# Nanobody variants against an enterococcal RpiR-type protein

A tyrosine projects from a helix of the target, with an aspartate, an arginine and a lysine each about a turn away, so that the site offers an aromatic ring among charged neighbours. The target is an HTH rpiR-type domain-containing protein from Enterococcus, and the binder is a 125-residue nanobody. All structures and binding outcomes here are computed predictions, not experimental measurements.

Target sequence: MIFQQLEDITKFTFQEQAIAQFITEHPDRLIDLSAKDLANKSFTSPATVVRFCKKLGFKGYPDFQLKYVKEYTKKYERKNLLLSPDLSSIEVSSYVSAVYADTIQETKDLLNKDTLNRVINLLCHAPKIDFYASDINFPRVQSACLKLNNLNIHAQAFNSLNEFYISSSGAANAISFVISHSGKNQTMIDIAYKLRKSNRKTIAITSFLEKDLSLVCNESFYLYFSSNESFSAIQYGLSLEYILDTIYSCLVLKKSK

Starting nanobody: EVQLVESGGGVVQPGGSLRLSCAASGFTFSKYRMYWYRQAAGIERELIASIYPDGFAVYVDSVKGRFTISRDNSENTMYLQMNSLRAEDTGLYYCAKTESSVGSWSGGVESEYYWGQGTLVTVSS

In silico complex, binder last:
Amino acid sequence: MIFQQLEDITKFTFQEQAIAQFITEHPDRLIDLSAKDLANKSFTSPATVVRFCKKLGFKGYPDFQLKYVKEYTKKYERKNLLLSPDLSSIEVSSYVSAVYADTIQETKDLLNKDTLNRVINLLCHAPKIDFYASDINFPRVQSACLKLNNLNIHAQAFNSLNEFYISSSGAANAISFVISHSGKNQTMIDIAYKLRKSNRKTIAITSFLEKDLSLVCNESFYLYFSSNESFSAIQYGLSLEYILDTIYSCLVLKKSK
Amino acid sequence: EVQLVESGGGVVQPGGSLRLSCAASGFTFSKYRMYWYRQAAGIERELIASIYPDGFAVYVDSVKGRFTISRDNSENTMYLQMNSLRAEDTGLYYCAKTESSVGSWSGGVESEYYWGQGTLVTVSS
């Protein structure tokens, strides 16, 4: 989470980027540095360091430092588990287990309480839930639809733009999810635009770092995955399943009352 | 040849206003979603706002309520009205478009952008 925030430089001033760059280039040094030390090494001021920490959602530098060191240690330990390129098949299963644990925890850390509460409230009052996804994400949302249908919730999955359906009365008042793990799938972004043009409530499930889809949608959930292409499909697939199962489980609780 | 030419940048005091223009040529402007990006010194370009052919506009939180994006499809021109300017708004402002028109078949390929050369906005006392 903190590492992802440091990558999103679009919210930083020049001085704040200097702080973020120093941390990124020297990830192991923060544990030993005061706010004054960090300011000196990044050629900024202690006041700038404190503002930087508060901009990132921390109470101040000590709070940021503690949580950064915890996250850095966890990330470094996970990387060291995967140093050998000639793992046996059983060792690969241990690697996959570690990737699963990391992905679940990081996705949970990205989950906003207020967003989840608002979305669950919308879904409880919705006559229908629609999912839009393509490629590898489409089977995952189909599975989610089956789970919801077993709760007698009308849920349907689409893998293409259907302008007639989107503008029709049959889709009226549906709550619509639009899934693009990269945030760059133009077909999904165009679907979200058409849904918004038709006054439909839309919820993105997408990358934290790419704003285009989330800006078109009313609400957003964020996937965790690394830019390492070898394992990113495992990560964003599980991250998506975690979010969908969280939503499903919330709705099970609501319906059981 | 696709050309995007920004204009209207300048020096302005905090709280002031500027209106940027982007003159477009070499494509059917009315079929494309258009974007404004900005780049402060030493950082990557950041999305500010975008506008669809029919006028549907979206904004990042940092400019919402202060900036207004608009377009004139008959003049092939996009605008950005910037009000209540702050020092943090200083930077090079770029007009952009994607390679594909709205609703065209993309096949899952990520969009590439065409960029203008930018117009400089400086907010200083």
């Amino acid at each position: 989470m903190i590492f992802q925030q440091l990558e999103d430089i679009t919210k930083f001033t020049f001085q704040e980027q200097a702080i973020a760059q120093f941390i990124t280039e020297h990830p192991d040094r923060l544990i030993d540095l005061s706010a004054k030390d960090l300011a000196n090494k990044s050629f900024t001021s202690p006041a700038t360091v404190v503002r930087f920490c508060k901009k990132l959602g921390f109470k101040g530098y000590p709070d940021f430092q503690l949580k950064y060191v915890k996250e850095y240690t966890k990330k470094y330990e996970r990387k060291n588990l995967l140093l050998s390129p000639d793992l046996s098949s059983i060792e690969v299963s241990s690697y996959v287990s570690a990737v699963y644990a990391d992905t679940i925890q990081e996705t949970k850390d990205l989950l906003n309480k207020d967003t989840l509460n608002r979305v669950i409230n919308l879904l409880c009052h919705a006559p229908k839930i629609d999912f839009y996804a393509s490629d590898i994400n489409f089977p995952r949302v189909q599975s989610a639809c089956l789970k919801l249908n077993n709760l007698n919730i009308h849920a349907q999955a689409f893998n293409s733009l259907n302008e007639f359906y989107i503008s029709s009365s049959g889709a009226a008042n549906a709550i619509s999810f639009v899934i693009s793990h990269s945030g760059k799938n133009q077909t999904m972004i165009d679907i979200a635009y058409k849904l918004r043009k038709s006054n439909r409530k839309t919820i993105a499930i997408t990358s934290f770092l790419e704003k285009d889809l989330s800006l078109v949608c009313n609400e957003s959930f964020y996937l965790y995955f690394s830019s390492n292409e070898s394992f990113s499909a495992i990560q964003y697939g599980l991250s998506l399943e975690y979010i969908l199962d969280t939503i499903y489980s919330c709705l099970v609780l609501k319906k059981s009352k | 040849e696709v050309q995007l030419v920004e204009s209207g940048g300048g020096v302005v005091q905090p709280g002031g206003s500027l209106r940027l223009s982007c003159a477009a040529s070499g494509f059917t402007f009315s079929k494309y979603r258009m974007y404004w990006y900005r780049q402060a010194a030493g950082i990557e370009r950041e999305l500010i706002a975008s506008i669809y052919p029919d006028g549907f506009a979206v904004y990042v939180d940092s400019v919402k309520g202060r900036f207004t994006i608009s377009r004139d499809n008959s003049e092939n021109t996009m605008y950005l009205q910037m009000n209540s300017l702050r020092a943090e708004d200083t930077g090079l402002y770029y007009c952009a478009k994607t390679e594909s028109s709205v609703g065209s078949w993309s096949g899952g390929v990520e969009s590439e952008y065409y960029w203008g050369q930018g117009t400089l906005v400086t907010v200083s006392s």

Numbering is sequential along each chain and follows no antibody scheme.

In the starting model, the binder's CDR2 gathers around that tyrosine, target Y193. Binder Y52 and F56 lie against it, while binder D54 hydrogen-bonds to it and forms a salt bridge with target K197. In CDR1, R33 and Y35 engage target D212. CDR3 reaches target K184, Q186, T187 and D190, and binder L47 and V58 rest on target L215.

## 1. Y52->F

The CDR2 replacement Y52->F is predicted to be advantageous. The tyrosine lies against target Y193, and phenylalanine keeps that contact while also meeting target V216. The two side chains differ only by a hydroxyl, so the likely explanation is that a wholly nonpolar ring sits better beside a valine. This variant becomes the running best.

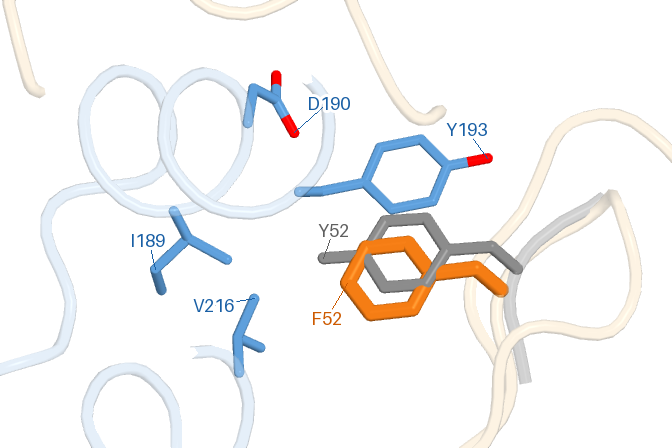
Y52->F is shown with target I189, D190, Y193 and V216, with the old side chain in gray, the new one in orange and target residues in blue. Each close-up shows one of several predicted models, with close polar atoms joined by dashes; the description keeps to bonds found in a majority of the models.

## 2. G108->Q

With G108->Q in CDR3, computed binding stays about level. The glycine only grazes target N185 and T187, whereas the longer glutamine reaches target S134 and D135. The added contact may be too peripheral to matter, or it may be offset by the loss of glycine's backbone freedom. The running best keeps G108.

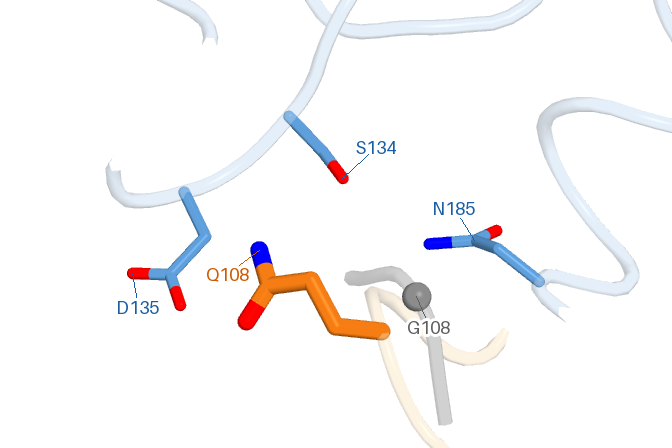
G108->Q appears with target S134, D135 and N185, with the old binder superimposed on the new pose.

## 3. F56->I

Predicted affinity is lower after F56->I in CDR2. Phenylalanine lies across target Y193 and R196. Isoleucine still meets R196 and picks up target K197, but leaves Y193. Both side chains are hydrophobic, which suggests that shape matters here: a flat ring can reach the target tyrosine where a shorter, branched chain does not. F56 stays.

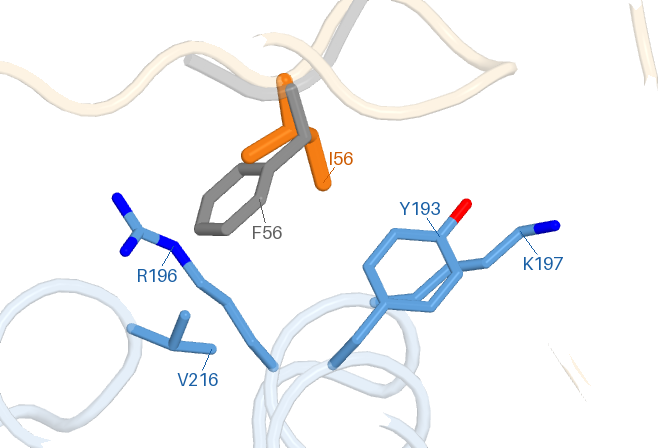
F56->I is drawn beside target Y193, R196, K197 and V216.

## 4. D54->L

D54->L, also in CDR2, brings a large predicted loss. The aspartate rests against target Y193, hydrogen-bonds to it and pairs with the positive charge of target K197. The leucine variant cannot be placed reliably on the target, so its contacts are unknown. Leucine has a similar branched outline, but its side chain offers neither charge nor hydrogen bonding, and their absence probably explains the result. The running best retains D54.

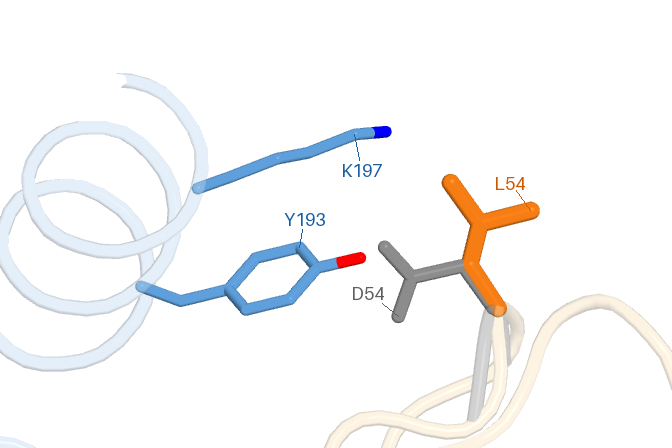
D54->L is shown with target Y193 and K197, with the variant overlaid on the earlier design's pose.

## 5. F52->R

Computed binding goes down sharply with F52->R in CDR2. Phenylalanine sits against target Y193 and V216, while the arginine variant yields no dependable model of the complex. A long, charged side chain is plausibly a poor match for this nonpolar patch. That reading fits the order at this position, with phenylalanine ahead of the more polar tyrosine and arginine far behind phenylalanine. F52 is kept.

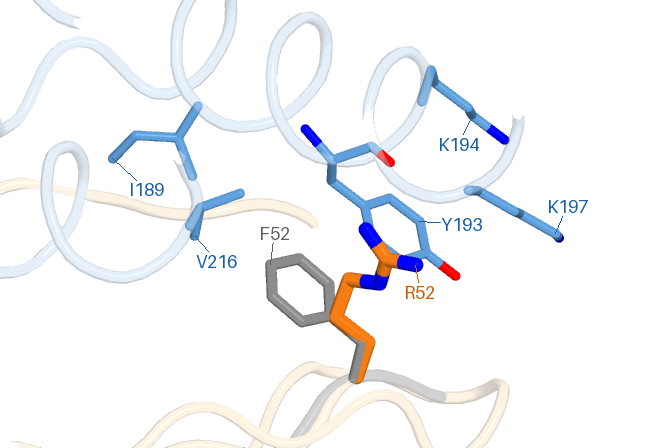
F52->R is shown among target I189, Y193, K194, K197 and V216, with the variant placed on the earlier design's pose.

## 6. G108->E

The CDR3 replacement G108->E is predicted to be tolerated, with no clear change. Where glycine skims target N185 and T187, glutamate hydrogen-bonds to target S180, S182 and N185 and to the backbone of H181 and S182. The binder shifts, and its S106 gains a hydrogen bond to the backbone of target Q186.

In exchange, binder V102 leaves target Y193, and binder E110 loses a hydrogen bond to target S182. The gains and losses may cancel, a reason to judge a well-connected side chain together with the rest of the interface. G108 remains in the running best.

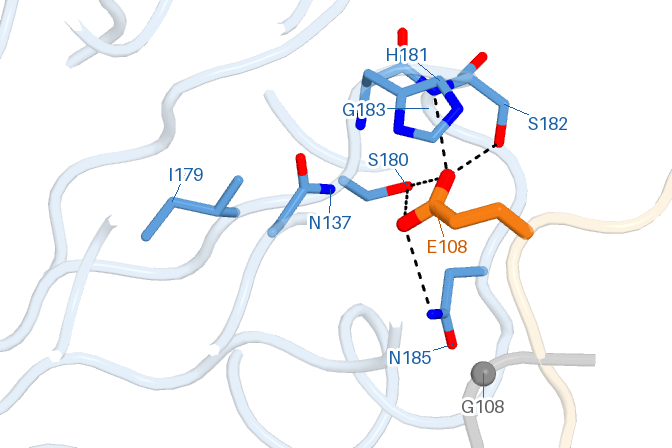
G108->E appears with target residues including S180, H181, S182 and N185, with the old binder superimposed on the new pose.

## 7. R33->H

In CDR1, R33->H is predicted to be damaging. Arginine forms a salt bridge with target D212, whereas the shorter, mostly neutral histidine only brushes target Q186 and I189. Binder Y35 also loses its hydrogen bond to D212, and binder V102 comes away from target Y193.

New contacts form between binder L47 and target D212, binder F52 and target I189, and binder E110 and target S182. They apparently cannot make up for the lost polar bonds to the aspartate. R33 is retained.

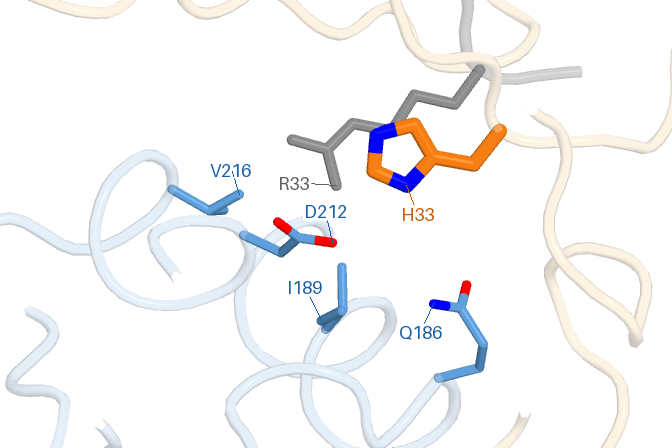
R33->H is drawn with target Q186, I189, D212 and V216.

## 8. V109->T

Predicted affinity is essentially unchanged by V109->T in CDR3. Valine makes only glancing contact with target Q186, and the similarly shaped threonine is just as loosely associated with target K184 and Q186. The pose moves and brings binder W105 against target L161, without evident benefit. Position 109 seems too lightly engaged for an added hydroxyl to matter, and the running best stays as it is.

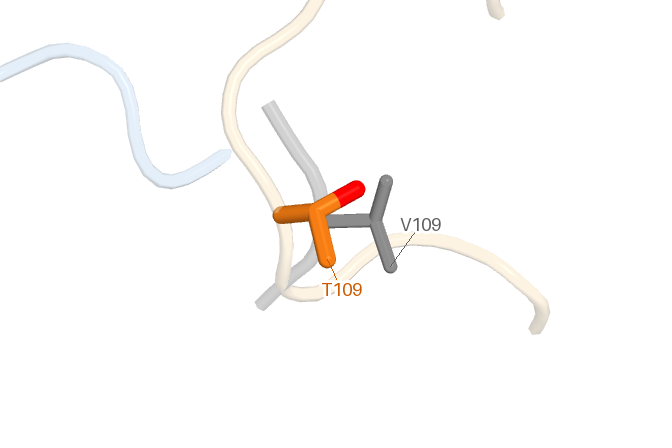
V109->T is seen in close-up, with no target residue near enough to be drawn.

## 9. R33->F

A large predicted loss follows R33->F in CDR1. Phenylalanine cannot reproduce arginine's salt bridge to target D212, and the variant's position on the target is too uncertain to describe. Taken with the histidine result, this suggests that the position needs a long, positively charged side chain. Phenylalanine may fare worse than histidine because it offers the acidic neighbourhood no polar group at all. The replacement is dropped.

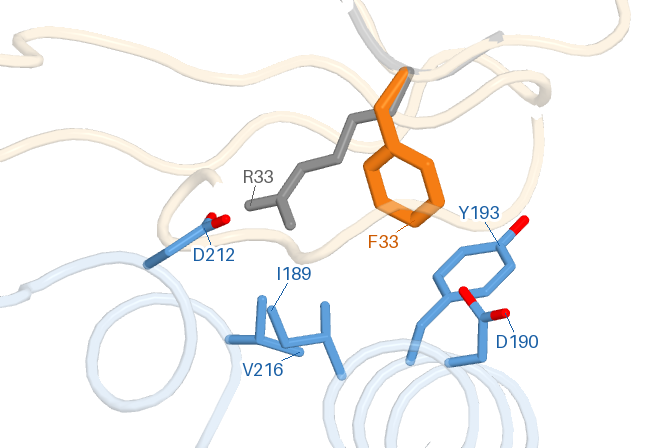
R33->F is shown with target I189, D190, Y193, D212 and V216, with the variant overlaid on the earlier design's pose.

## 10. S100->Y

Computed binding goes up with S100->Y in CDR3. Neither the serine nor the tyrosine touches the target consistently, so the contacts do not explain the result. The larger side chain might help to hold the loop in a useful shape, but that is conjecture. Y100 joins F52 in the running best.

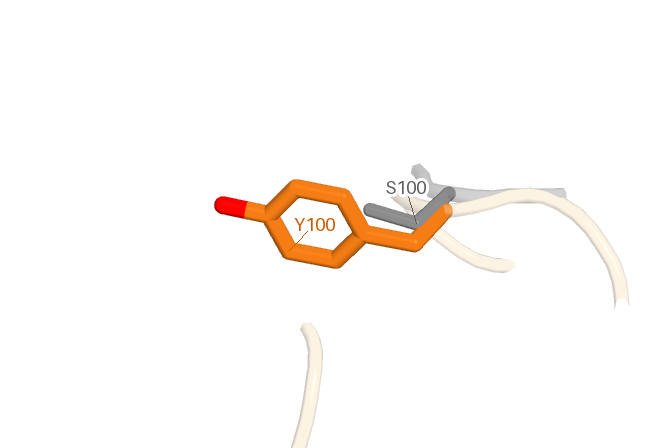
S100->Y is shown with no target residue within drawing distance.

## 11. F56->Q

The CDR2 replacement F56->Q is predicted to be severely damaging. It removes the ring that lies against target Y193 and R196, and no trustworthy arrangement of the complex emerges. Isoleucine at this position gives a smaller predicted loss, so the series suggests that nonpolar bulk does part of the job and an aromatic ring does it better. The flexible, polar glutamine supplies neither. F56 is carried forward.

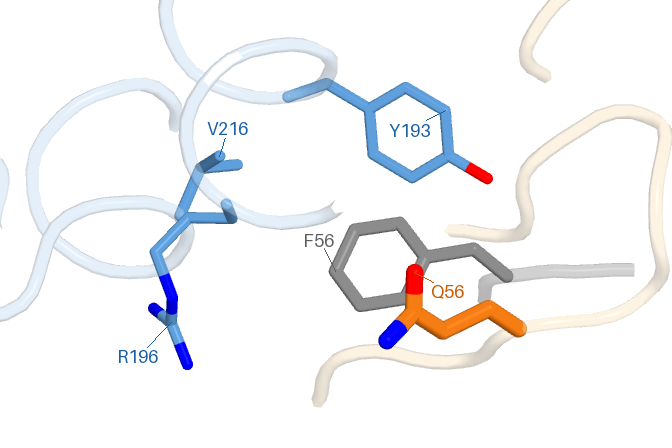
F56->Q is drawn beside target Y193, R196 and V216.

## 12. W105->Y

W105->Y in CDR3 gives neither a predicted gain nor a predicted loss. Tryptophan has no persistent target contact in the running best, while tyrosine settles against target T187. That contact seems to add little, and the position accepts either aromatic side chain. The running best keeps W105.

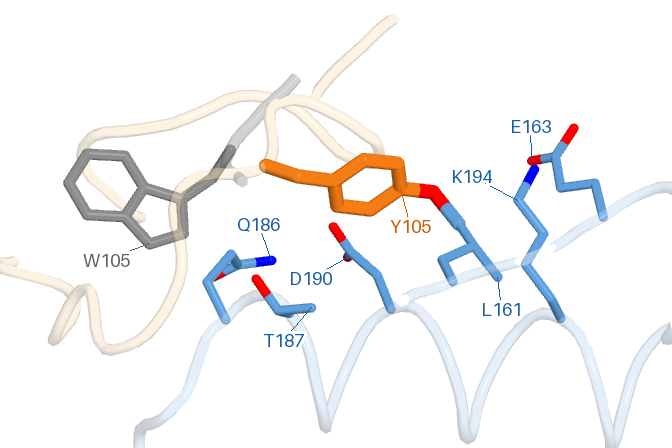
W105->Y appears with target L161, E163, Q186, T187, D190 and K194.

## 13. G103->K

Predicted affinity is far lower with G103->K in CDR3. Glycine hydrogen-bonds through its backbone to target D190, and the lysine variant has no reliably modelled binding position. A lysine near an aspartate might look attractive, but a backbone bond requires the loop itself to come close. A long side chain probably crowds that approach or disfavours a turn that glycine adopts easily. G103 stays.

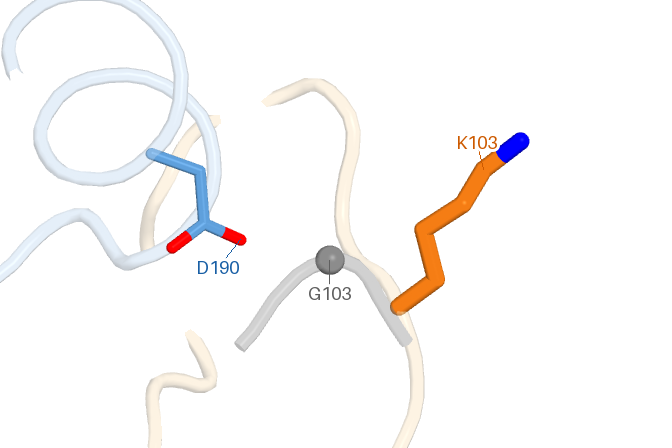
G103->K is shown with target D190, with the variant placed on the earlier design's pose.

## 14. F52->R

F52->R, now made in the design carrying Y100, again produces a large predicted loss. The CDR2 ring that meets target Y193 and V216 is gone, and the complex once more cannot be modelled with confidence. The same result in both backgrounds supports a local mismatch between arginine and this patch, which the CDR3 change does not relieve. The running best is unchanged.

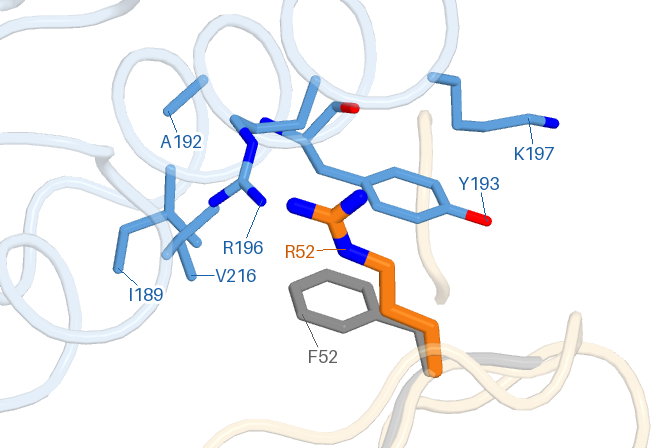
F52->R is shown among target I189, A192, Y193, R196, K197 and V216, with the variant overlaid on the earlier design's pose.

## 15. E110->D

E110->D in CDR3 yields a predicted gain. In the running best, glutamate lies against target K184. Aspartate keeps that contact and also hydrogen-bonds to target S182. The pose shifts, bringing binder T98 and Y100 against target Q186 and letting the backbone of binder S106 bond to target T187, while binder F56 parts from target R196.

The charge is the same and the side chain is one methylene shorter, so the benefit plausibly comes from a closer fit of CDR3 to the target loop and adjoining helix. D110 is carried forward.

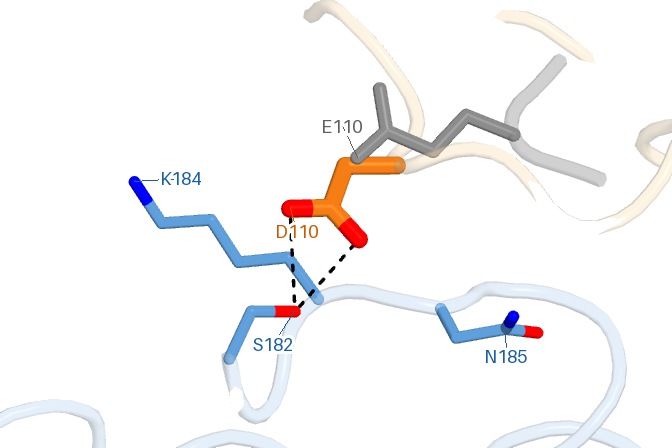
E110->D is drawn with target S182, K184 and N185.

## The resulting design

The best design overall combines Y52->F, S100->Y and E110->D. Its predicted binding is far better than that of the starting nanobody, although the interface is modelled with only moderate confidence.

Final sequence: EVQLVESGGGVVQPGGSLRLSCAASGFTFSKYRMYWYRQAAGIERELIASIFPDGFAVYVDSVKGRFTISRDNSENTMYLQMNSLRAEDTGLYYCAKTEYSVGSWSGGVDSEYYWGQGTLVTVSS

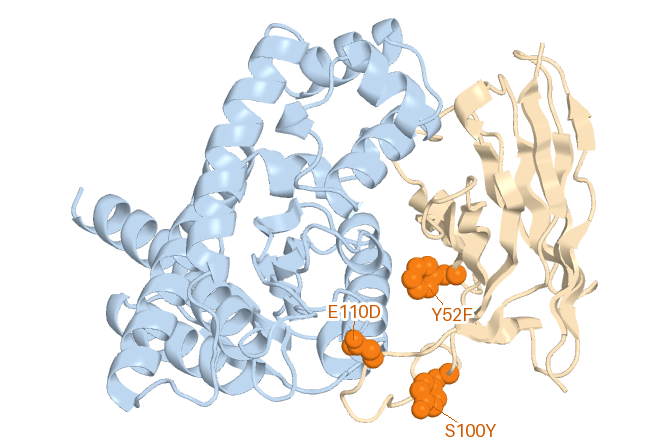
The whole final complex is shown with the target in pale blue, the binder in pale orange and the side chains that differ from the start as orange spheres.

## What this target wants from a binder

Around target Y193, the predictions favor nonpolar aromatic rings at binder positions 52 and 56, with F52 also reaching target V216. They favor complementary charges beside that patch: binder D54 for target K197, and binder R33, accompanied by a hydrogen bond from Y35, for target D212.

In CDR3, the predictions favor glycine at 103, where the backbone meets target D190, and the shorter acid at 110, next to target S182 and K184. Tyrosine is preferred to serine at 100, although its predicted benefit appears before its contact with target Q186 does. Binder positions 105, 108 and 109 accept the replacements tried without a predicted gain, even when new contacts form.

The changes to avoid, on these predictions, are arginine at 52, loss of the ring at 56, removal of the charge at 33 or 54, and a long side chain at 103.